# Mutating a minibinder against Caenorhabditis NatE

The target was the N-terminal methionine N(alpha)-acetyltransferase NatE from Caenorhabditis.

Target sequence: MEEKEVSGDEQLQLQLEPVTAENLKTVRTLVASIFPVSYSDKFYQECLENDLVGVIVKNGEAIAIVAVKPENFESGLVLYIRSFGVHPRHRESGIGSFLMNFVEQKCKSLNLVNAMLHVQTSNKKAIKFYKNRGFIITSTVPKYYQRCEPPDAYIMWKSIL

Starting minibinder sequence: MTIEELKKLAKKNKSYYVIAEDEDGNLLVFIASSLEQLKKTKKFIIKFLKKNGDPFYKIIILR

The predicted pose of the binder on its target:
Amino acid sequence: MEEKEVSGDEQLQLQLEPVTAENLKTVRTLVASIFPVSYSDKFYQECLENDLVGVIVKNGEAIAIVAVKPENFESGLVLYIRSFGVHPRHRESGIGSFLMNFVEQKCKSLNLVNAMLHVQTSNKKAIKFYKNRGFIITSTVPKYYQRCEPPDAYIMWKSIL
Amino acid sequence: MTIEELKKLAKKNKSYYVIAEDEDGNLLVFIASSLEQLKKTKKFIIKFLKKNGDPFYKIIILR
Repeated sequence: MEEKEVSGDEQLQLQLEPVTAENLKTVRTLVASIFPVSYSDKFYQECLENDLVGVIVKNGEAIAIVAVKPENFESGLVLYIRSFGVHPRHRESGIGSFLMNFVEQKCKSLNLVNAMLHVQTSNKKAIKFYKNRGFIITSTVPKYYQRCEPPDAYIMWKSIL
Repeated sequence: MTIEELKKLAKKNKSYYVIAEDEDGNLLVFIASSLEQLKKTKKFIIKFLKKNGDPFYKIIILR
């Protein structure tokens, strides 16, 4: 997530597409490869049924995903970021920003004003990426990631207004 | 976004909008979908404002 923007290359072929039956297998492979937790079959079924997910597919391979869902937390009703990641071999300028634009656009279209996520406390690169985009750490959740070391998560939050 | 626009959204969404306004008129907005959630969200906002060091001087609740 520490990609350097190359703003002069506005012609990058970055397009978010929905999860479909045809791209589902490569989406599952991507998620399994980049996240420390397993996602359920229910998560993938929901991806097929709504427009709250975007993926980037390059040469038949999913290389980035963003998935969101309105959720209630102590901070109120927020757009929760369920999944946000880029395959390490494709961490190029602008991909993370493309995913964040999806989050912001969905926030607005759903009449929500805040976005929220969990991130492993040791994931310094992701934390820096989110901080650079206006997220702040609001709390620590002990043992959130049961099979990880360290298992603790930060909750990060951003006003999208 | 203005308080008037937030008022319209609160009615449309049938939700409580909790607004923290600072001395300069900057707004932080939170959405509570029920009275139960509103109580929790108000407590969160108070903790949040203390932690971030910003003095928000008034809380407005729209529904």

None of these binders was made or assayed, so every structure and binding effect is a prediction.

## F48H

Binder F48, in the second helix, rested against target I136, T138 and W157. The modeled complex suggested that F48H tightened binding relative to the starting design. The histidine only grazed target E74, T138 and S139, while binder F30 gained contact with target S75. A smaller, more polar ring may have let neighboring residues settle better. This mutant became the incumbent, the best design so far.

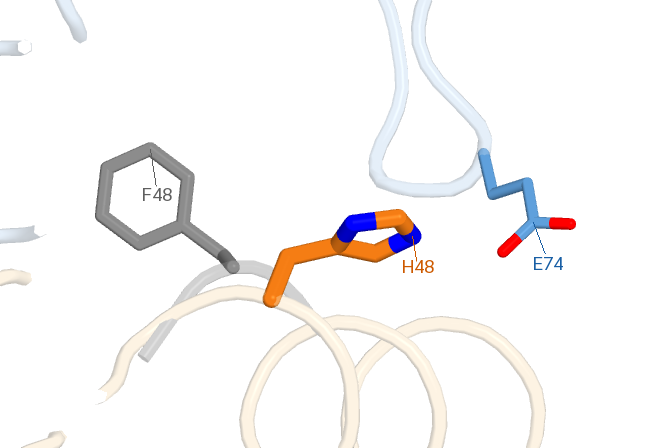
F48H near target E74, with the old binder laid onto the new pose, the old side chain gray, the new one orange and the target blue. The close-ups each come from a single predicted structure, whose polar contacts are dashed; only those that persist from model to model count as bonds in the text.

## N26V

Binder N26, in the second strand, lay against target I136. Introduced into the binder, N26V improved the predicted affinity. Valine kept that contact, and binder F56 now reached I136 too. A nonpolar, strand-favoring residue probably suited the isoleucine better than an amide did. N26V was carried forward with F48H.

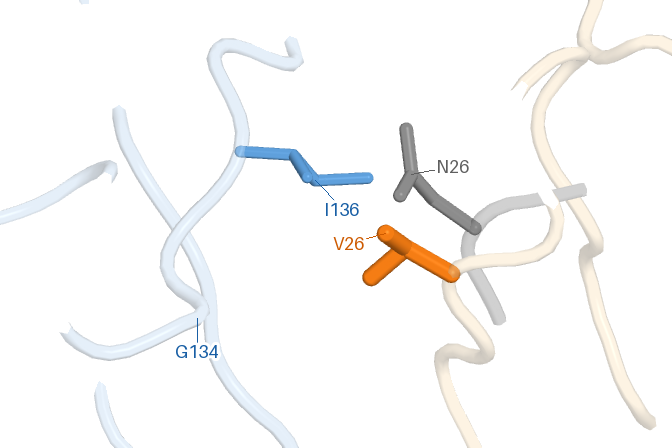
N26V beside target G134 and I136.

## D22T

Binder D22, in the first strand, made only glancing contact with target I136. Carrying D22T, the modeled complex appeared less stable than the incumbent. Threonine touched I136 just as lightly, and binder Q37 lost its hydrogen bond to the backbone of target E74, suggesting an indirect cost.

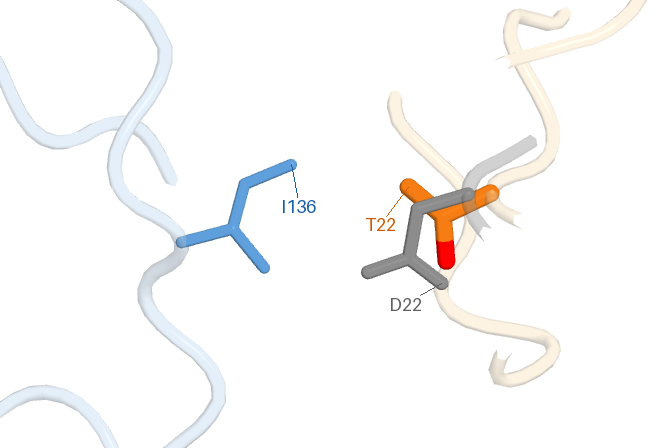
D22T beside target I136.

## V29N

Binder V29, in the second strand, hydrogen-bonded through its backbone to target N114 and S159 and nestled against S159 and L161. With V29N present, the binder's hold was predicted to loosen greatly. The mutant could not be placed reliably on the target. Asparagine is polar and favors strands less than valine, so both packing and backbone geometry may have suffered.

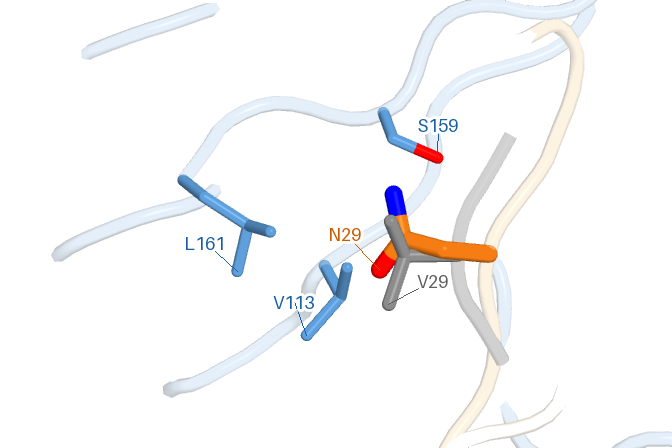
V29N laid onto the earlier pose, with target V113, S159 and L161.

## L49E

Binder L49, in the loop after the second helix, contacted target T138 and W157. Versus the incumbent, L49E was predicted to bind far worse. No dependable binding arrangement emerged. The likely cost was stripping water from a carboxylate where leucine had covered the tryptophan.

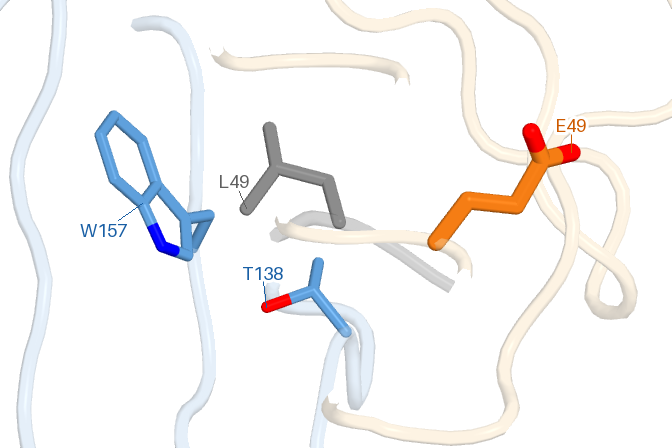
L49E superimposed on the earlier pose, with target T138 and W157.

## L28K

Binder L28, in the second strand, sat among target I136, W157 and K158. With L28K, the modeled binder held the target far less firmly, and its position became uncertain. Lysine presumably brought charge into a largely nonpolar patch, where target K158 may also have repelled it.

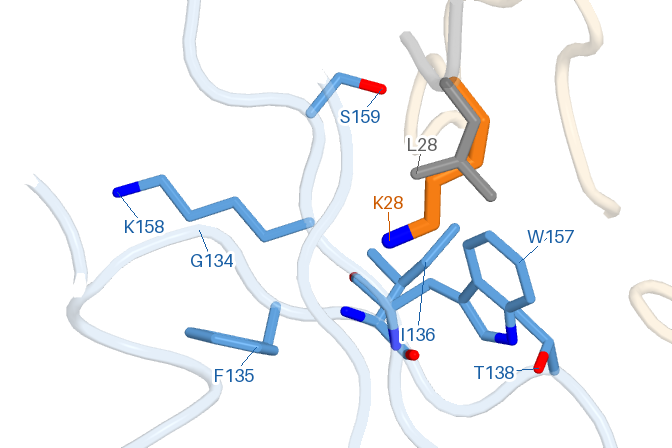
L28K laid onto the earlier pose, with target residues including I136, W157 and K158.

## F44Y

Binder F44, in the second helix, touched target F73, E74, S75 and W157. Modeling suggested that F44Y loosened binding sharply compared with the incumbent. No reliable complex was available to explain why. Tyrosine adds only a hydroxyl, which perhaps found neither room nor a hydrogen-bond partner.

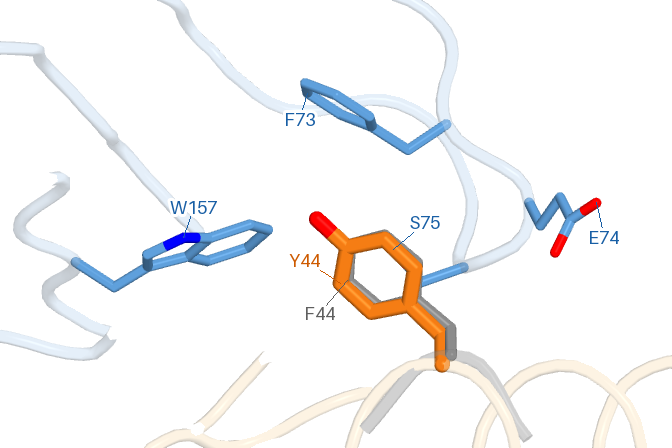
F44Y overlaid on the earlier pose, with target F73, E74, S75 and W157.

## I31L

Binder I31, in the second strand, leaned on target V113. Introducing I31L compromised the computed affinity. Leucine still met V113, but the hydrogen bond from binder Q37 to the target E74 backbone disappeared. Isoleucine branches at the beta carbon, next to the backbone, and may have supported the strand better.

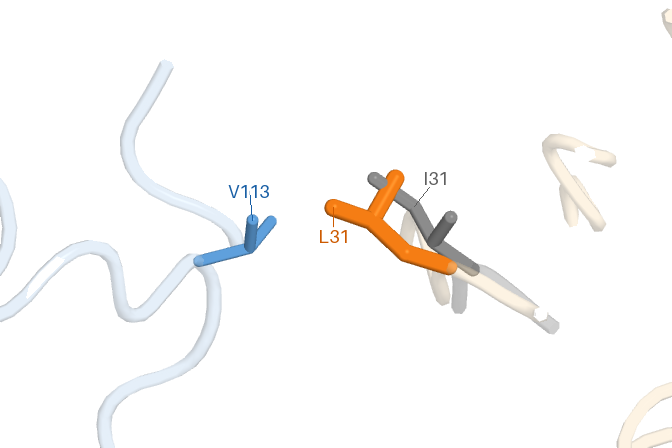
I31L beside target V113.

## M1L

Binder M1, at the N terminus, lay against target L161. Carrying M1L, the predicted complex appeared about as stable as the incumbent. Leucine preserved the contact, suggesting that either nonpolar side chain could serve. The incumbent kept its methionine.

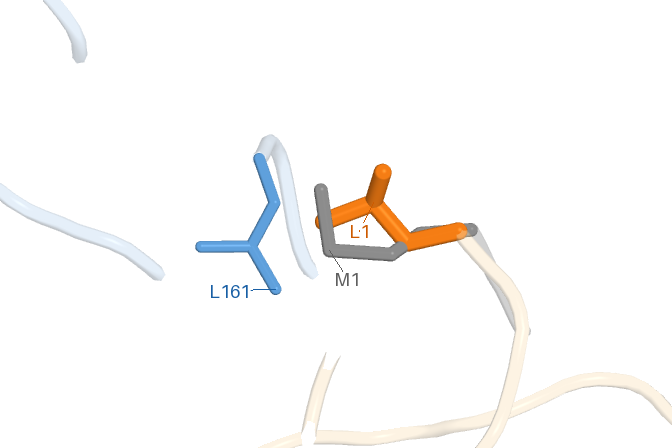
M1L beside target L161.

## F30I

Binder F30, in the second strand, pressed against target S75 and W157. Once F30I was present, the binder's hold was expected to loosen greatly. The mutant had no well-defined placement. Isoleucine is hydrophobic too, but probably lacked the reach and flat face of the ring.

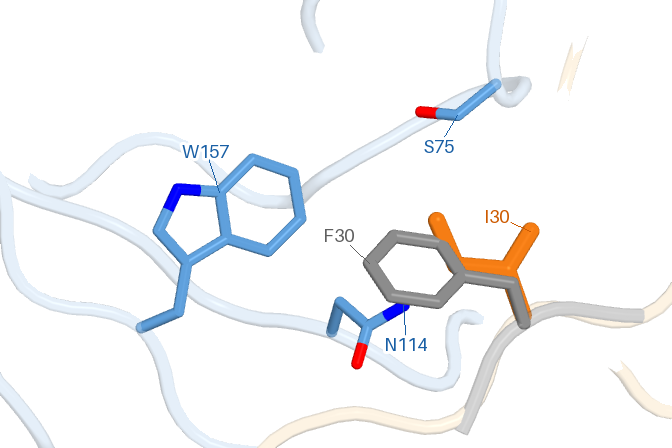
F30I laid onto the earlier pose, with target S75, N114 and W157.

## D22V

This mutation returned to binder D22, which skimmed target I136. Against the incumbent, D22V was predicted to bind far worse. Valine packed more fully against I136, and binder H48 gained a hydrogen bond to target E74. However, binder Q37 lost its bond to the E74 backbone, and binder F56 left I136. As with threonine, replacing the aspartate seemed to disturb contacts elsewhere.

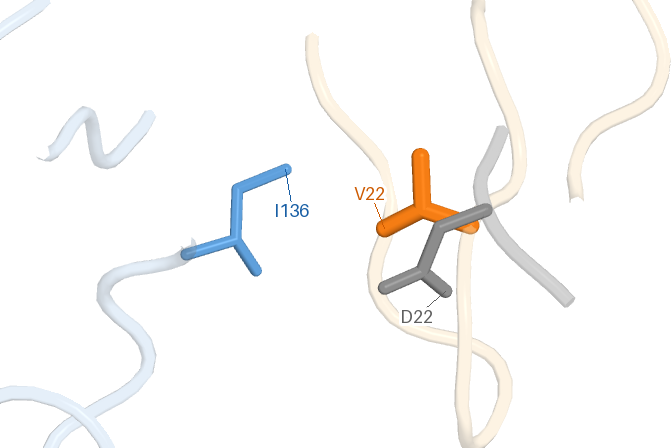
D22V beside target I136.

## F30Q

Glutamine replaced binder F30, the ring against target S75 and W157. With F30Q, the binder held the target much less firmly in the prediction, and no trustworthy arrangement was found. A flexible, polar amide was probably a poor substitute for aromatic packing on the tryptophan.

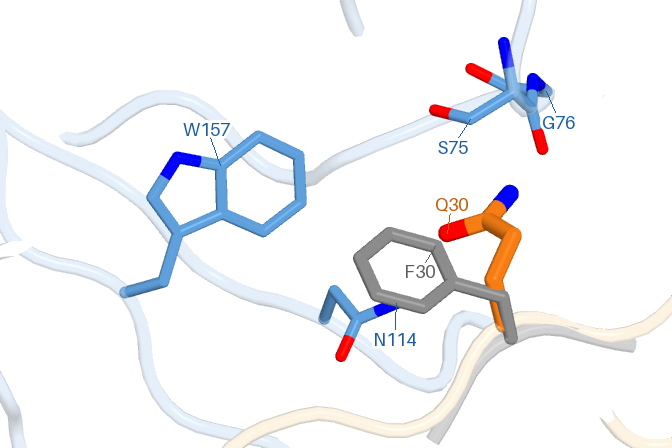
F30Q superimposed on the earlier pose, with target S75, G76, N114 and W157.

## F44K

Binder F44 bridged target W157 and the stretch from F73 to S75. The calculations suggested that F44K greatly loosened binding versus the incumbent. They left the binder's placement unresolved. Lysine could in principle pair with target E74, but any such attraction apparently did not make up for the missing ring.

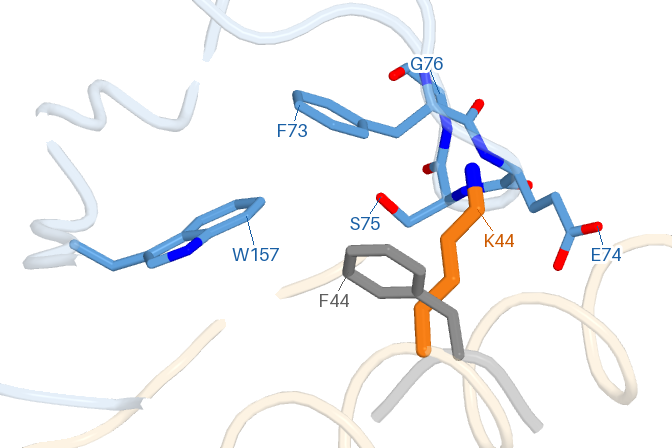
F44K laid onto the earlier pose, with target F73, E74, S75, G76 and W157.

## F30T

Threonine was next to replace binder F30 opposite target S75 and W157. Introduced into the binder, F30T severely compromised the predicted affinity. Its contacts could not be assigned with confidence. Threonine suits strands, so the loss more likely came from removing a large nonpolar surface.

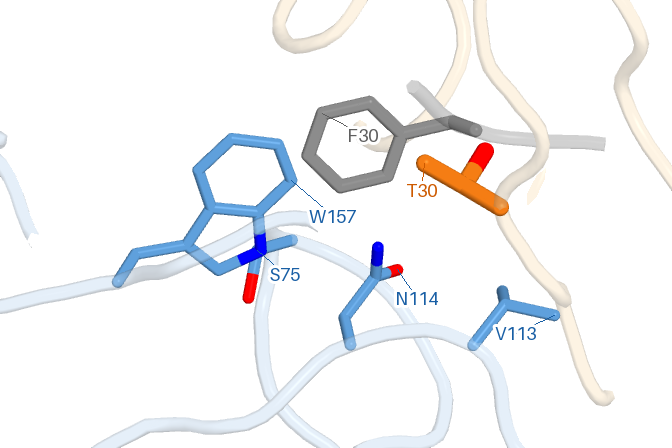
F30T with target S75, V113, N114 and W157.

## L49F

Binder L49 reached from its loop to target T138 and W157. Carrying L49F, the modeled complex appeared far more stable than the incumbent. Phenylalanine touched the same residues, so the gain probably came from a broader, aromatic surface against them. A preference for nonpolar packing would also explain the glutamate result. L49F joined F48H and N26V in the new incumbent.

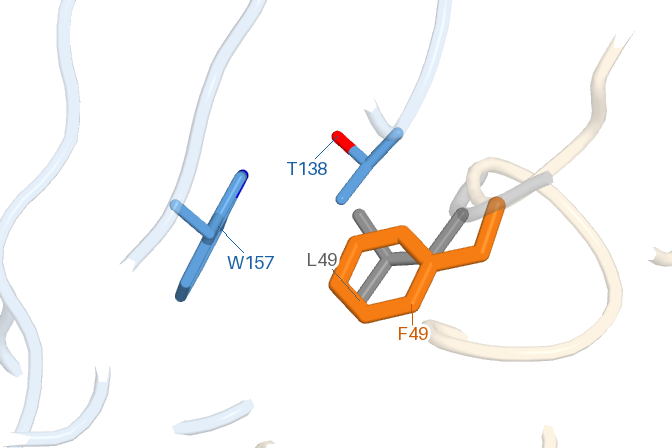
L49F with target T138 and W157.

## V29I

Binder V29 combined backbone hydrogen bonds to target N114 and S159 with packing against S159 and L161. With V29I present, the binder's grip was predicted to stay about the same. All those contacts survived, plausibly because isoleucine, unlike asparagine, is nonpolar and beta-branched like valine. The mutation was not adopted.

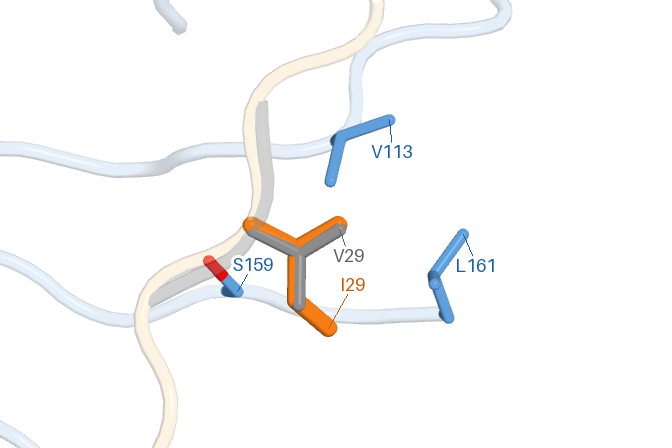
V29I with target V113, S159 and L161.

## L28Y

Binder L28 fitted against target I136, W157 and K158. Versus the incumbent, L28Y was computed to bind far worse. Tyrosine retained only W157, and the binder shifted. Binder V29 gained target V113, while binder I31 gained target L112 and a backbone hydrogen bond with L77. In exchange, binder V26, V29 and F44 lost their packing against target I136, S159 and F73, respectively. Tyrosine was probably too bulky for the leucine's niche.

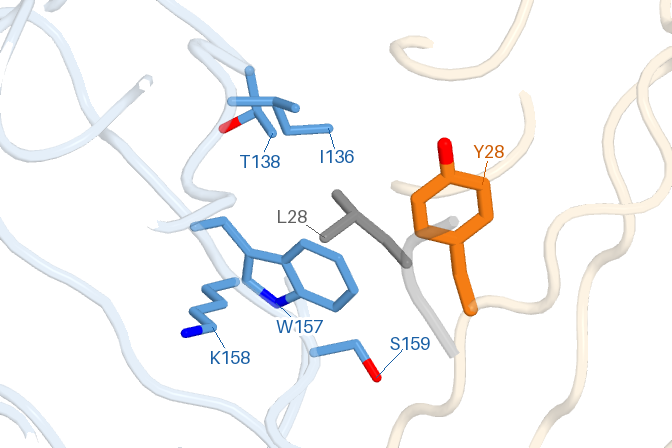
L28Y with target I136, T138, W157, K158 and S159.

## F30L

Binder F30 still lay against target S75 and W157. With F30L, the modeled binder held the target far less firmly. Leucine merely brushed target S75 and N114 and missed W157, although binder F44 gained contact with target E74. Together with isoleucine, glutamine and threonine, this pointed to a need for the aromatic ring.

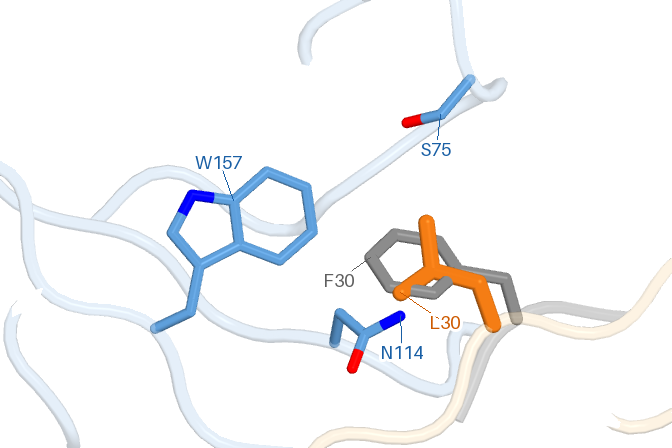
F30L with target S75, N114 and W157.

## F48H, N26V and L49F together

The best design carried F48H, N26V and L49F. It was predicted to bind far better than the start, with a confidently modeled interface.

Final sequence: MTIEELKKLAKKNKSYYVIAEDEDGVLLVFIASSLEQLKKTKKFIIKHFKKNGDPFYKIIILR

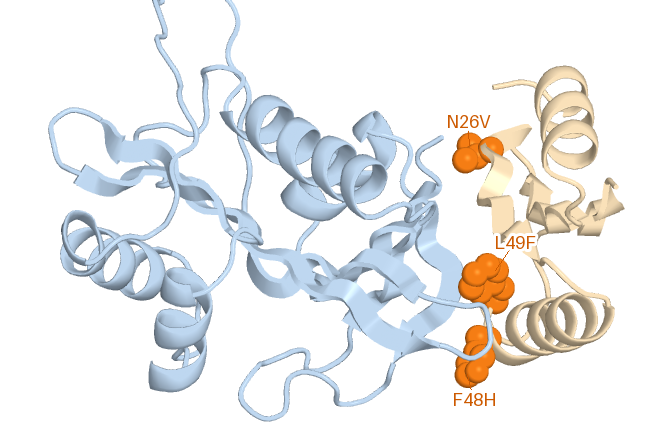
The whole final complex, with the target pale blue, the binder pale orange and the side chains changed by F48H, N26V and L49F as orange spheres.

## What NatE wanted from a binder

The predictions favored nonpolar packing around target W157, supplied by leucine at binder position 28 and phenylalanines at 30, 44 and 49. Nearby, at 48, they preferred a lightly engaged histidine to another phenylalanine.

Along the binder's second strand, they favored nonpolar, beta-branched residues: valine at 26 against target I136, valine or isoleucine at 29 with backbone bonds to target N114 and S159, and isoleucine at 31 against target V113. Binder position 1 accepted methionine or leucine. Aspartate did best at 22, where both replacements cost binder Q37 its bond to target E74.

The changes to avoid, by these predictions, were charge at binder positions 28, 44 or 49, tyrosine at 28 or 44, a polar residue at 29, and loss of the ring at 30.